User: The target is a monooxygenase from Alphaproteobacteria, and the binder is a 67-residue minibinder. What site does it cover?

Target sequence: MSGFYVLAVPEFASLIDAAIKSGASKVHPRRGYYQLVEFDSEIEIWRRDTHMNEAVWYGCLTGGLDGKIAHFDADRLKLVATNEPILGAASA

Starting binder: SYVDKLIRVYTKILSMLIKDVKEGGDKELVAIMLTHAKIAIDKLGIGPLDKEIQEKVAEVERLLAQN

Co-folded model of the target and the binder:
């Protein structure tokens, strides 16, 4: 399973909608502070589709993710699936 | 490396929080975003790896405490 955790605040409601339009495979109900958005192999979300200002947009990953960041800038977020656990601290 | 990419992404996230507070943004939203960014940074294990991340977290906290 690959996905990212969207903070359950009103400012991120449009991010959920944009993720659905961009091919999210499942959007989970809110659990605690987050809604988990799943995707299969990849997902690419454009800020213009969220109508978020840049500061809020960069908050898209504040909830964390289970996947790899392929690209993230002022215009778009691209995540790709991983089959490996994401390790914490730097490994040797 | 991918760890370097993670550090760069979260550093940028924190820099944008700093910018938003300085520009009169919604401090309540920034506080929520910072709280969860710190949790994510801790879970990823990248906070101890980078002094700039630690410095930017402290700067957001300092700016939020001003008023």
């Amino acid at each position: 399973m690959s996905g990212f955790y969207v903070l359950a605040v009103p400012e991120f409601a449009s991010l959920i909608d944009a993720a659905i339009k961009s091919g999210a495979s499942k959007v989970h109900p809110r659990r605690g502070y987050y809604q988990l958005v799943e995707f299969d192999s990849e997902i690419e979300i454009w800020r213009r589709d969220t109508h978020m200002n840049e500061a809020v947009w960069y908050g898209c990953l504040t909830g964390g993710l289970d996947g790899k960041i392929a690209h993230f800038d002022a215009d778009r977020l691209k995540l790709v699936a991983t089959n490996e656990p994401i390790l914490g601290a730097a490994s040797a | 490396s991918y760890v370097d990419k993670l550090i760069r992404v979260y550093t940028k996230i924190l820099s944008m929080l700093i910018k938003d507070v300085k520009e009169g943004g919604d401090k309540e939203l920034v506080a929520i975003m910072l709280t969860h960014a710190k949790i994510a940074i801790d879970k990823l294990g990248i906070g101890p790896l980078d002094k700039e991340i630690q410095e930017k977290v402290a700067e957001v906290e300092r700016l939020l405490a001003q008023n």

Model: Every structure and binding verdict here is computed, not measured. The binder's first helix lies across target helix residues E54, A55 and Y58 and strand residues K68, I69 and F72. Its second helix meets target L7, E11, Y33, Y34 and T62. Each candidate makes replacements in the best binder so far, called the parent sequence, and is compared with it.

User: Can the candidate with V9L and I13L out-bind the starting binder?

Model: No, it is predicted to fall far short. In the first helix, binder V9 rests on target I69 and F72, and binder I13 also meets F72. With both leucines, no reliable bound arrangement emerges. Leucine is hydrophobic too, so shape may be the problem, though either replacement could be responsible.

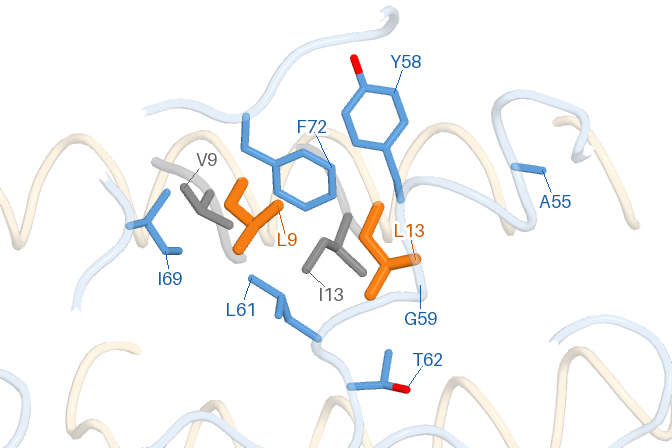
V9L and I13L near target Y58, I69 and F72, with old side chains gray, new ones orange and target residues blue. Only one of the repeated predictions is pictured each time, with dashes for its possible hydrogen bonds; the description keeps to bonds found in a majority of the models.

User: Is Y2V with I32M and L44Y an upgrade?

Model: No, a large predicted downgrade, with the binder's placement uncertain. Binder Y2 originally lies against target K68 and I69 and hydrogen-bonds to the I69 backbone, while binder I32 and L44 in the second helix only graze the target. Losing the tyrosine ring could matter, but so could added bulk at position 44.

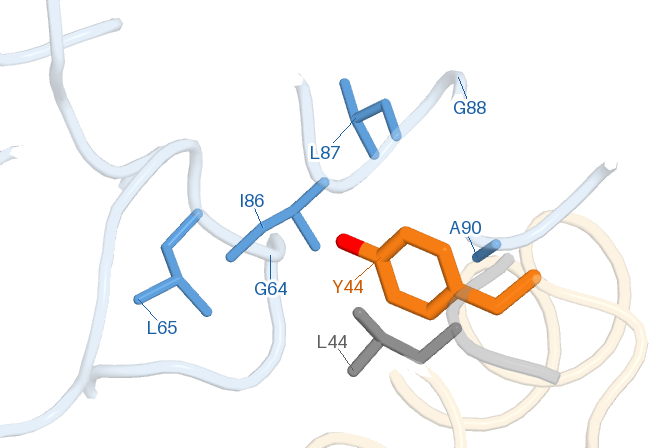
L44Y near target G64, I86 and G88.

User: Is the effect of I13K, L29I and H36Y on affinity positive, negative, or null?

Model: Strongly negative in the prediction, which finds no dependable complex. In the parent sequence, binder I13 meets target F72 and binder L29 meets target E11. Binder H36 nestles among target L7, Y33 and Y34, hydrogen-bonding to Y34. Burying a lysine charge or enlarging the histidine ring could each disrupt this fit.

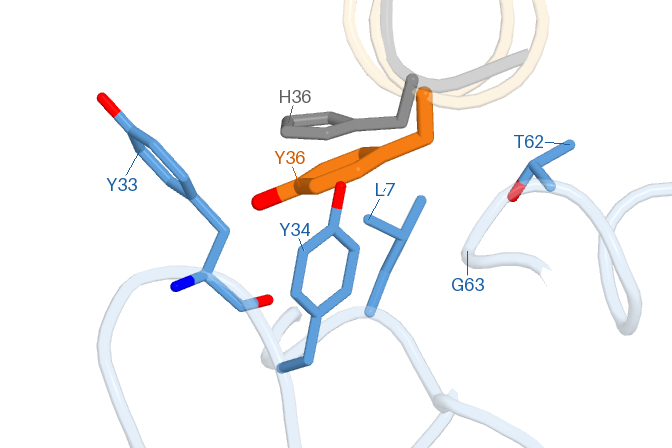
H36Y, overlaid on the parent's pose, near target L7, Y33 and Y34.

User: Can L17F with E28R out-bind the parent sequence?

Model: Yes, by a wide predicted margin, and it becomes the parent sequence. Binder L17 in the first helix has no stable contact, whereas phenylalanine reaches target G59 and T62. Glycine lacks a side chain, which plausibly leaves room for a ring. Binder M33 also gains contact with target F12. Position 28 has no steady partner before or after, though a positive charge may suit the neighbourhood of target E11.

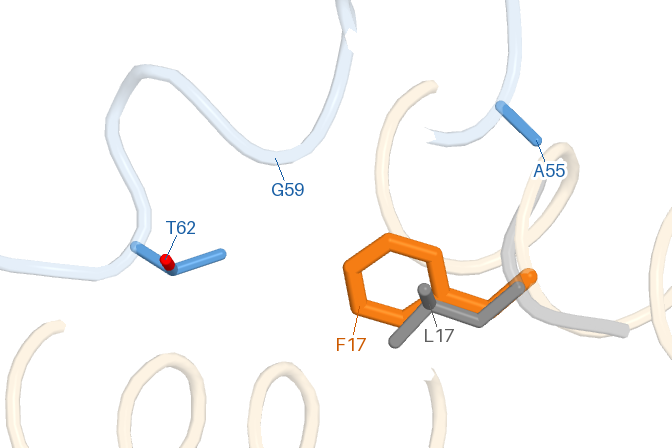
L17F near target A55, G59 and T62.

User: Is L29M an upgrade?

Model: No, a predicted downgrade. At this second-helix position, methionine keeps leucine's contact with target E11 and adds target F12. Binder M33 gains target V56, but binder F17 loses target T62. The longer side chain may shift neighbouring packing at a cost that outweighs the new contacts.

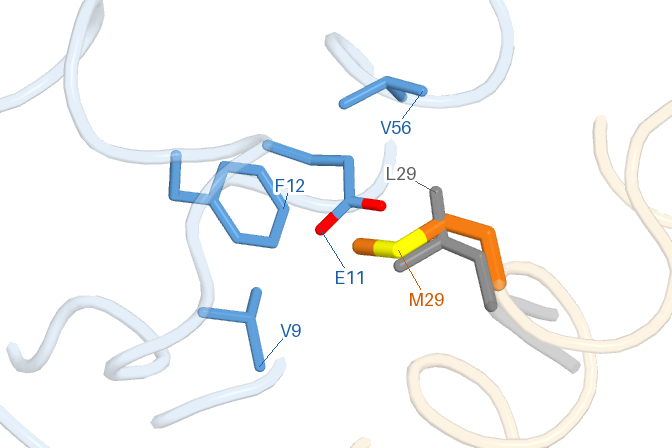
L29M near target V9, E11, F12 and V56.

User: What effect do I13L, F17I and I32L have on affinity?

Model: A strongly negative one, as modelled. Binder position 13 keeps target Y58 but trades F72 for G59, and position 17 loses its hold on target G59 and T62. Position 32 still only brushes target L7 and V9. Binder M16 gains target A55, while binder A37 loses target T62. Poorer packing at 13 and 17 is the likeliest explanation.

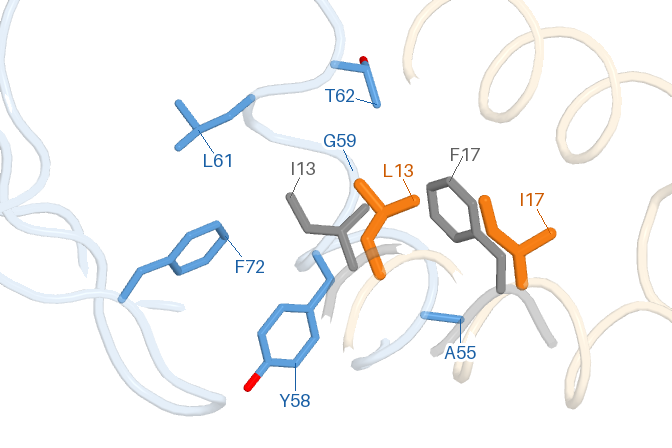
I13L and F17I near target Y58, G59, T62 and F72.

User: Can the I39F candidate out-bind the parent sequence?

Model: No, it is expected to fall short. Isoleucine and phenylalanine at this second-helix position both only skim target Y34, so the ring earns no close aromatic packing. The contacts do not explain the decline.

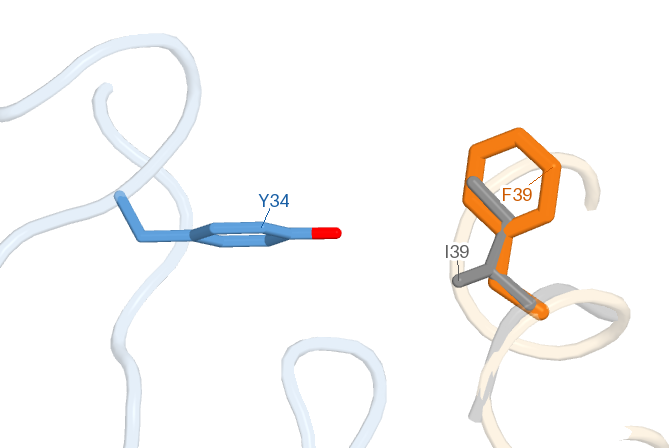
I39F beside target Y34.

User: Is A40Q an upgrade?

Model: Yes, a predicted upgrade, and it joins the parent sequence. Alanine in the second helix scarcely reaches target L61, T62 and G64, while glutamine settles against target G63 and G64. A glycine loop leaves its backbone accessible, which probably suits a longer, polar side chain. Elsewhere, binder M16 gains target A55 and binder F17 loses target T62.

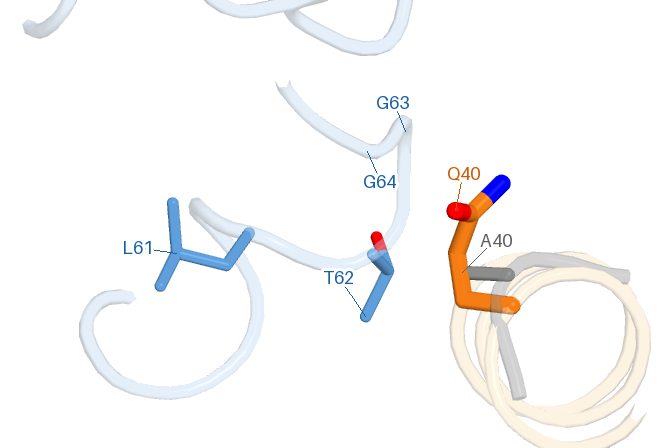
A40Q near target L61, T62, G63 and G64.

User: Are S1T, L6I and K12L together positive, negative, or null for affinity?

Model: Sharply negative, by prediction. Binder position 1 stays free of the target, position 6 packs more closely on target I69, and position 12 still lies on target Y58. Binder M16 loses target A55. These modest shifts along the first helix do not account for so large a drop.

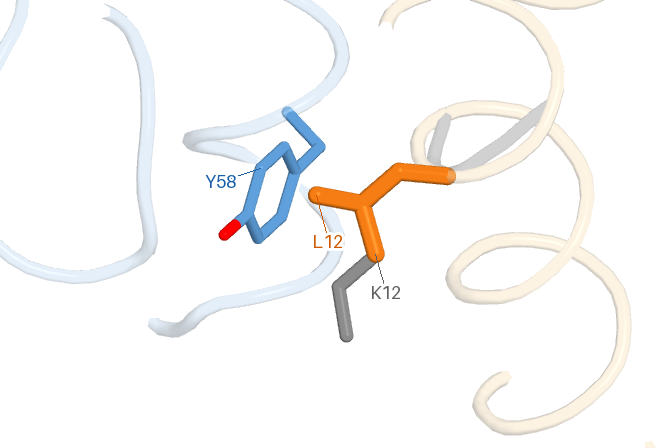
K12L beside target Y58.

User: Can D26S with Q40N and Q66E out-bind the parent sequence?

Model: No, it ties in the prediction, so the parent stays. Serine removes a negative loop charge near target E11, asparagine swaps packing on target G63 and G64 for a hydrogen bond to the target T62 backbone, and position 66 stays out of contact. Binder F17 regains target T62, but binder H36 loses it, and binder Y10 loses its hydrogen bond to the target L61 backbone. Gains and losses may cancel.

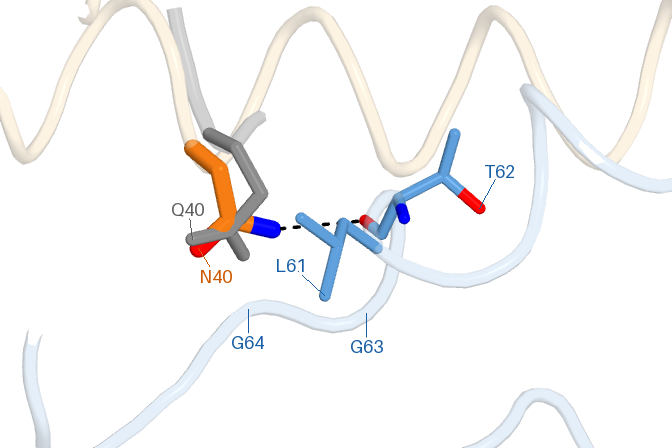
Q40N near target T62, G63 and G64.

User: Is K5E with L29N and I32R an upgrade?

Model: No, a steep predicted downgrade. Binder K5 hydrogen-bonds to the backbone of target I69 and A70, and glutamate, unable to donate such bonds, loses contact. Binder N29 keeps target E11 but gives up V56, while binder R32 brings a charge against hydrophobic target V9, where isoleucine sits in the parent. Any of these could contribute.

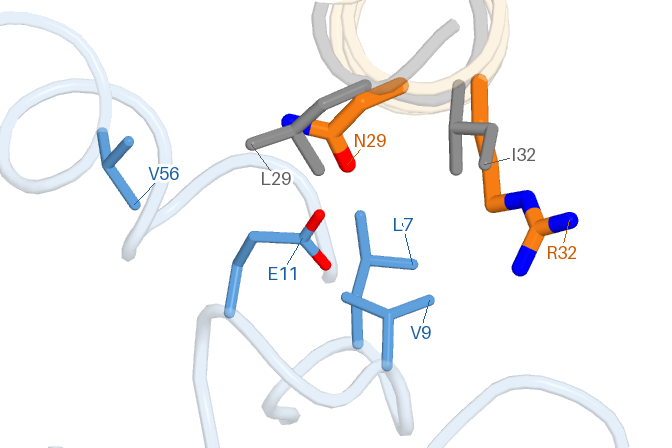
L29N and I32R near target L7, V9, E11 and V56.

User: Is the effect of Q40M on affinity positive, negative, or null?

Model: Negative, as computed. Methionine touches target T62 and G64 instead of G63 and G64. It has roughly glutamine's reach but lacks the amide, suggesting that this loop rewards polarity more than length alone. The tie for the asparagine candidate fits that reading.

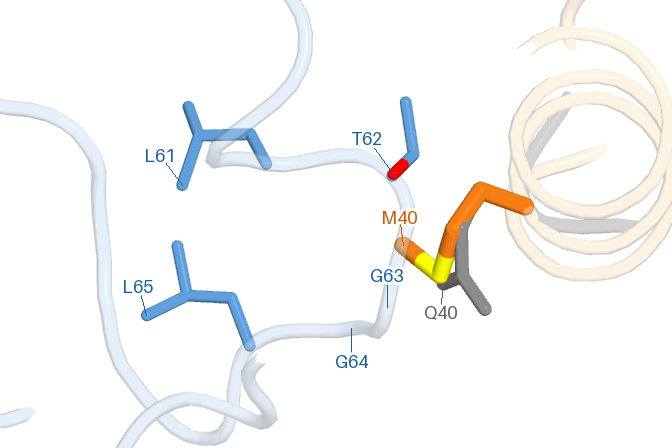
Q40M near target T62, G63 and G64.

User: Can K5I with I32V out-bind the parent sequence?

Model: No, the prediction is a tie, and neither is kept. Binder position 5 gives up its backbone hydrogen bonds to target I69 and A70, retaining only a light touch on I69. The shorter valine at 32 eases away from target V9. Apparently neither interaction is essential.

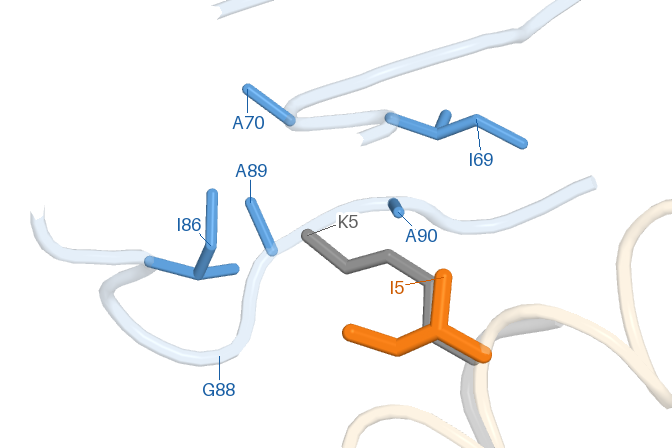
K5I near target I69, A70 and I86.

User: Is K5L with M16E and D20Y an upgrade?

Model: No, more of a predicted sidegrade, leaving the parent unchanged. Binder L5 replaces hydrogen bonding with packing on target I69, which binder Y2 now also packs against. Binder E16 keeps target Y58, loses A55 and puts a negative charge near target E54. Position 20 stays on target A55. Added packing may offset the repulsion.

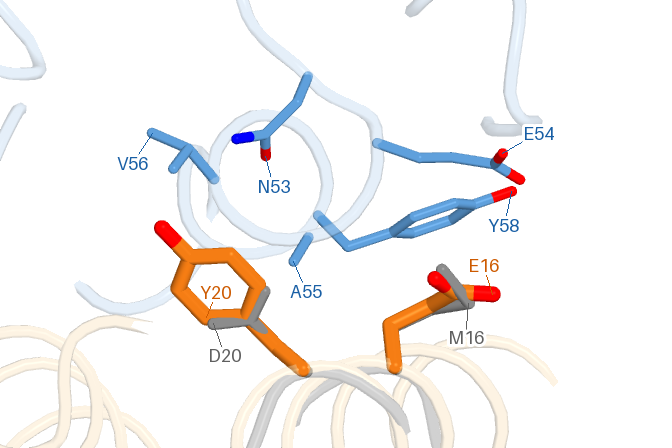
M16E and D20Y near target E54, A55 and Y58.

User: Which way do K5I, K12W and R28N move affinity?

Model: The computed effect is strongly negative. Binder R28 forms a salt bridge with target E11 in the current parent, and asparagine loses it. Tryptophan at 12 stays on target Y58, while position 5 loses its hydrogen bonds. Binder M16 and I32 also part from target A55 and V9, respectively. Since K5I appears in a tied candidate, the lost bridge or the bulky tryptophan is more suspect.

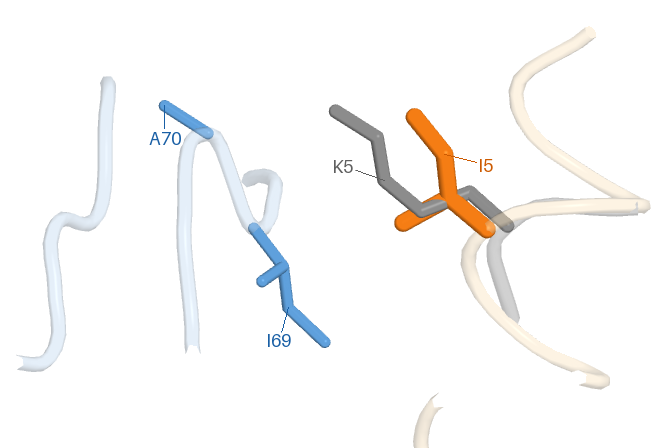
K5I near target I69 and A70.

User: Can S1H with L6V and D26Y out-bind the parent sequence?

Model: No, its modelled binding falls short. Position 1 remains free, binder V6 meets target L87, and binder Y26 exchanges a like charge near target E11 for contact with target V56. Binder Y2 and M33 gain target I69 and G59, respectively, while binder M16 and I32 lose target A55 and V9. This mixed picture offers no clear cause.

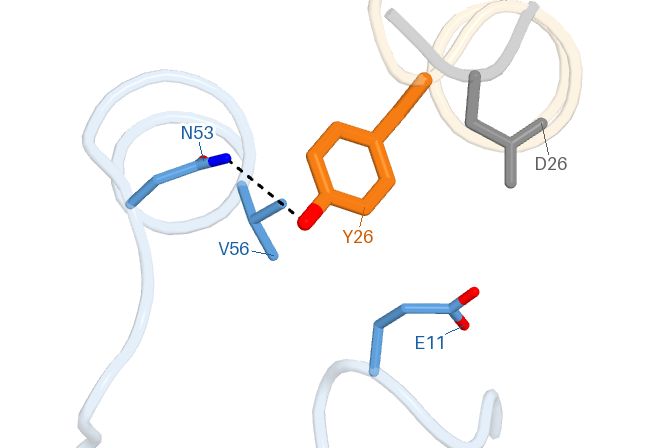
D26Y near target E11, N53 and V56.

User: Is M16V with L29I and D50S an upgrade?

Model: Yes, a predicted upgrade, and all three enter the parent sequence. Binder V16 retains target E54, A55 and Y58, binder I29 retains target E11 and V56, and loop position 50 remains out of contact. Around them, binder K19 gains a salt bridge to target E54, binder M33 reaches target V56 and binder Q40 reaches target T62, although binder I32 loses target V9. The compact, beta-branched side chains may seat the helices better, but no replacement can be credited alone.

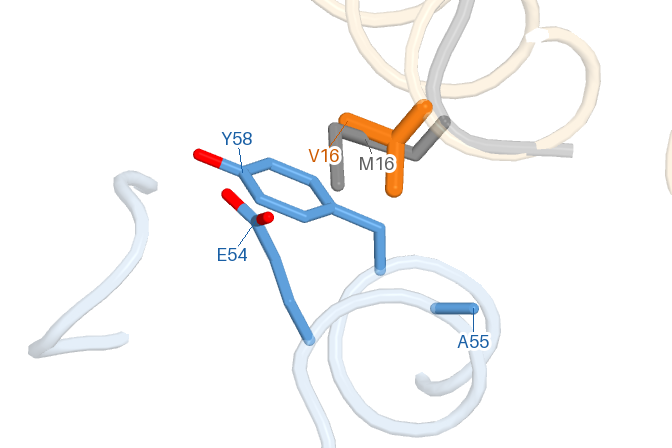
M16V near target E54, A55 and Y58.

User: Is the effect of Y10K and I32V on affinity positive, negative, or null?

Model: Heavily negative in the prediction, with no trustworthy bound position. In this parent, binder Y10 only grazes target L61, and binder I32 only grazes target L7. Because I32V is tolerated in an earlier candidate, Y10K is the likelier cause. The ring may support the fold or shield the interface, but its slight contact does not explain the loss.

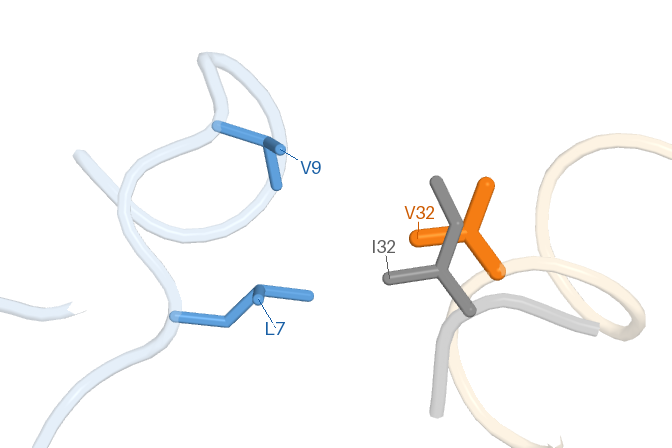
I32V near target L7 and V9.

User: Can V3M with A58K out-bind the parent sequence?

Model: No, it is predicted to tie, so the parent stands. Binder positions 3 and 58, in the first and third helices, have no lasting target contact before or after, which fits a neutral result.

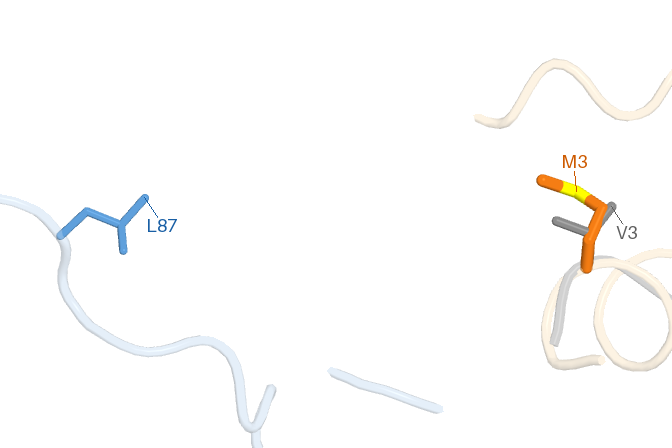
V3M near target L87.

User: Which design comes out best overall?

Model: The one carrying M16V, L17F, E28R, L29I, A40Q and D50S. It is predicted to bind far better than the start, with a confidently modelled interface.

Its sequence is: SYVDKLIRVYTKILSVFIKDVKEGGDKRIVAIMLTHAKIQIDKLGIGPLSKEIQEKVAEVERLLAQN

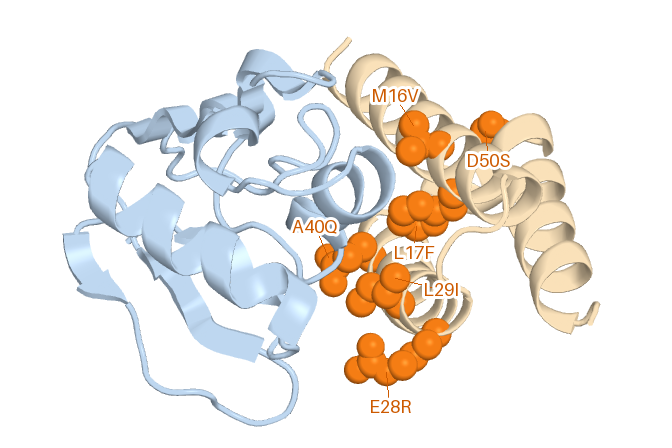
The whole final complex, with the target pale blue, the binder pale orange and side chains that differ from the start as orange spheres.

User: What does this target want from a binder?

Model: The predictions favor a closely fitted hydrophobic face on the first helix. Binder V9 and I13 cover target I69, F72 and Y58, a compact V16 meets target A55 and Y58, and an aromatic F17 lies over target G59. Binder Y2 holds the target strand at K68 and I69, and binder K12 lies along target Y58.

On the second helix, they favor hydrophobic I29 and M33 against target V56, H36 hydrogen-bonded to target Y34, and an amide at 40, where glutamine bonds to the target G63 backbone. Positive charges at binder 19 and 28 pair with target E54 and E11.

Methionine at binder 29 or 40 and phenylalanine at 39 each lower predicted binding on their own. Replacing binder Y2, V9, Y10, K12, I13, F17, R28 or H36 also looks risky, although that evidence comes from combined replacements. Binder positions 3, 5, 32, 58 and 66 tolerate at least some change.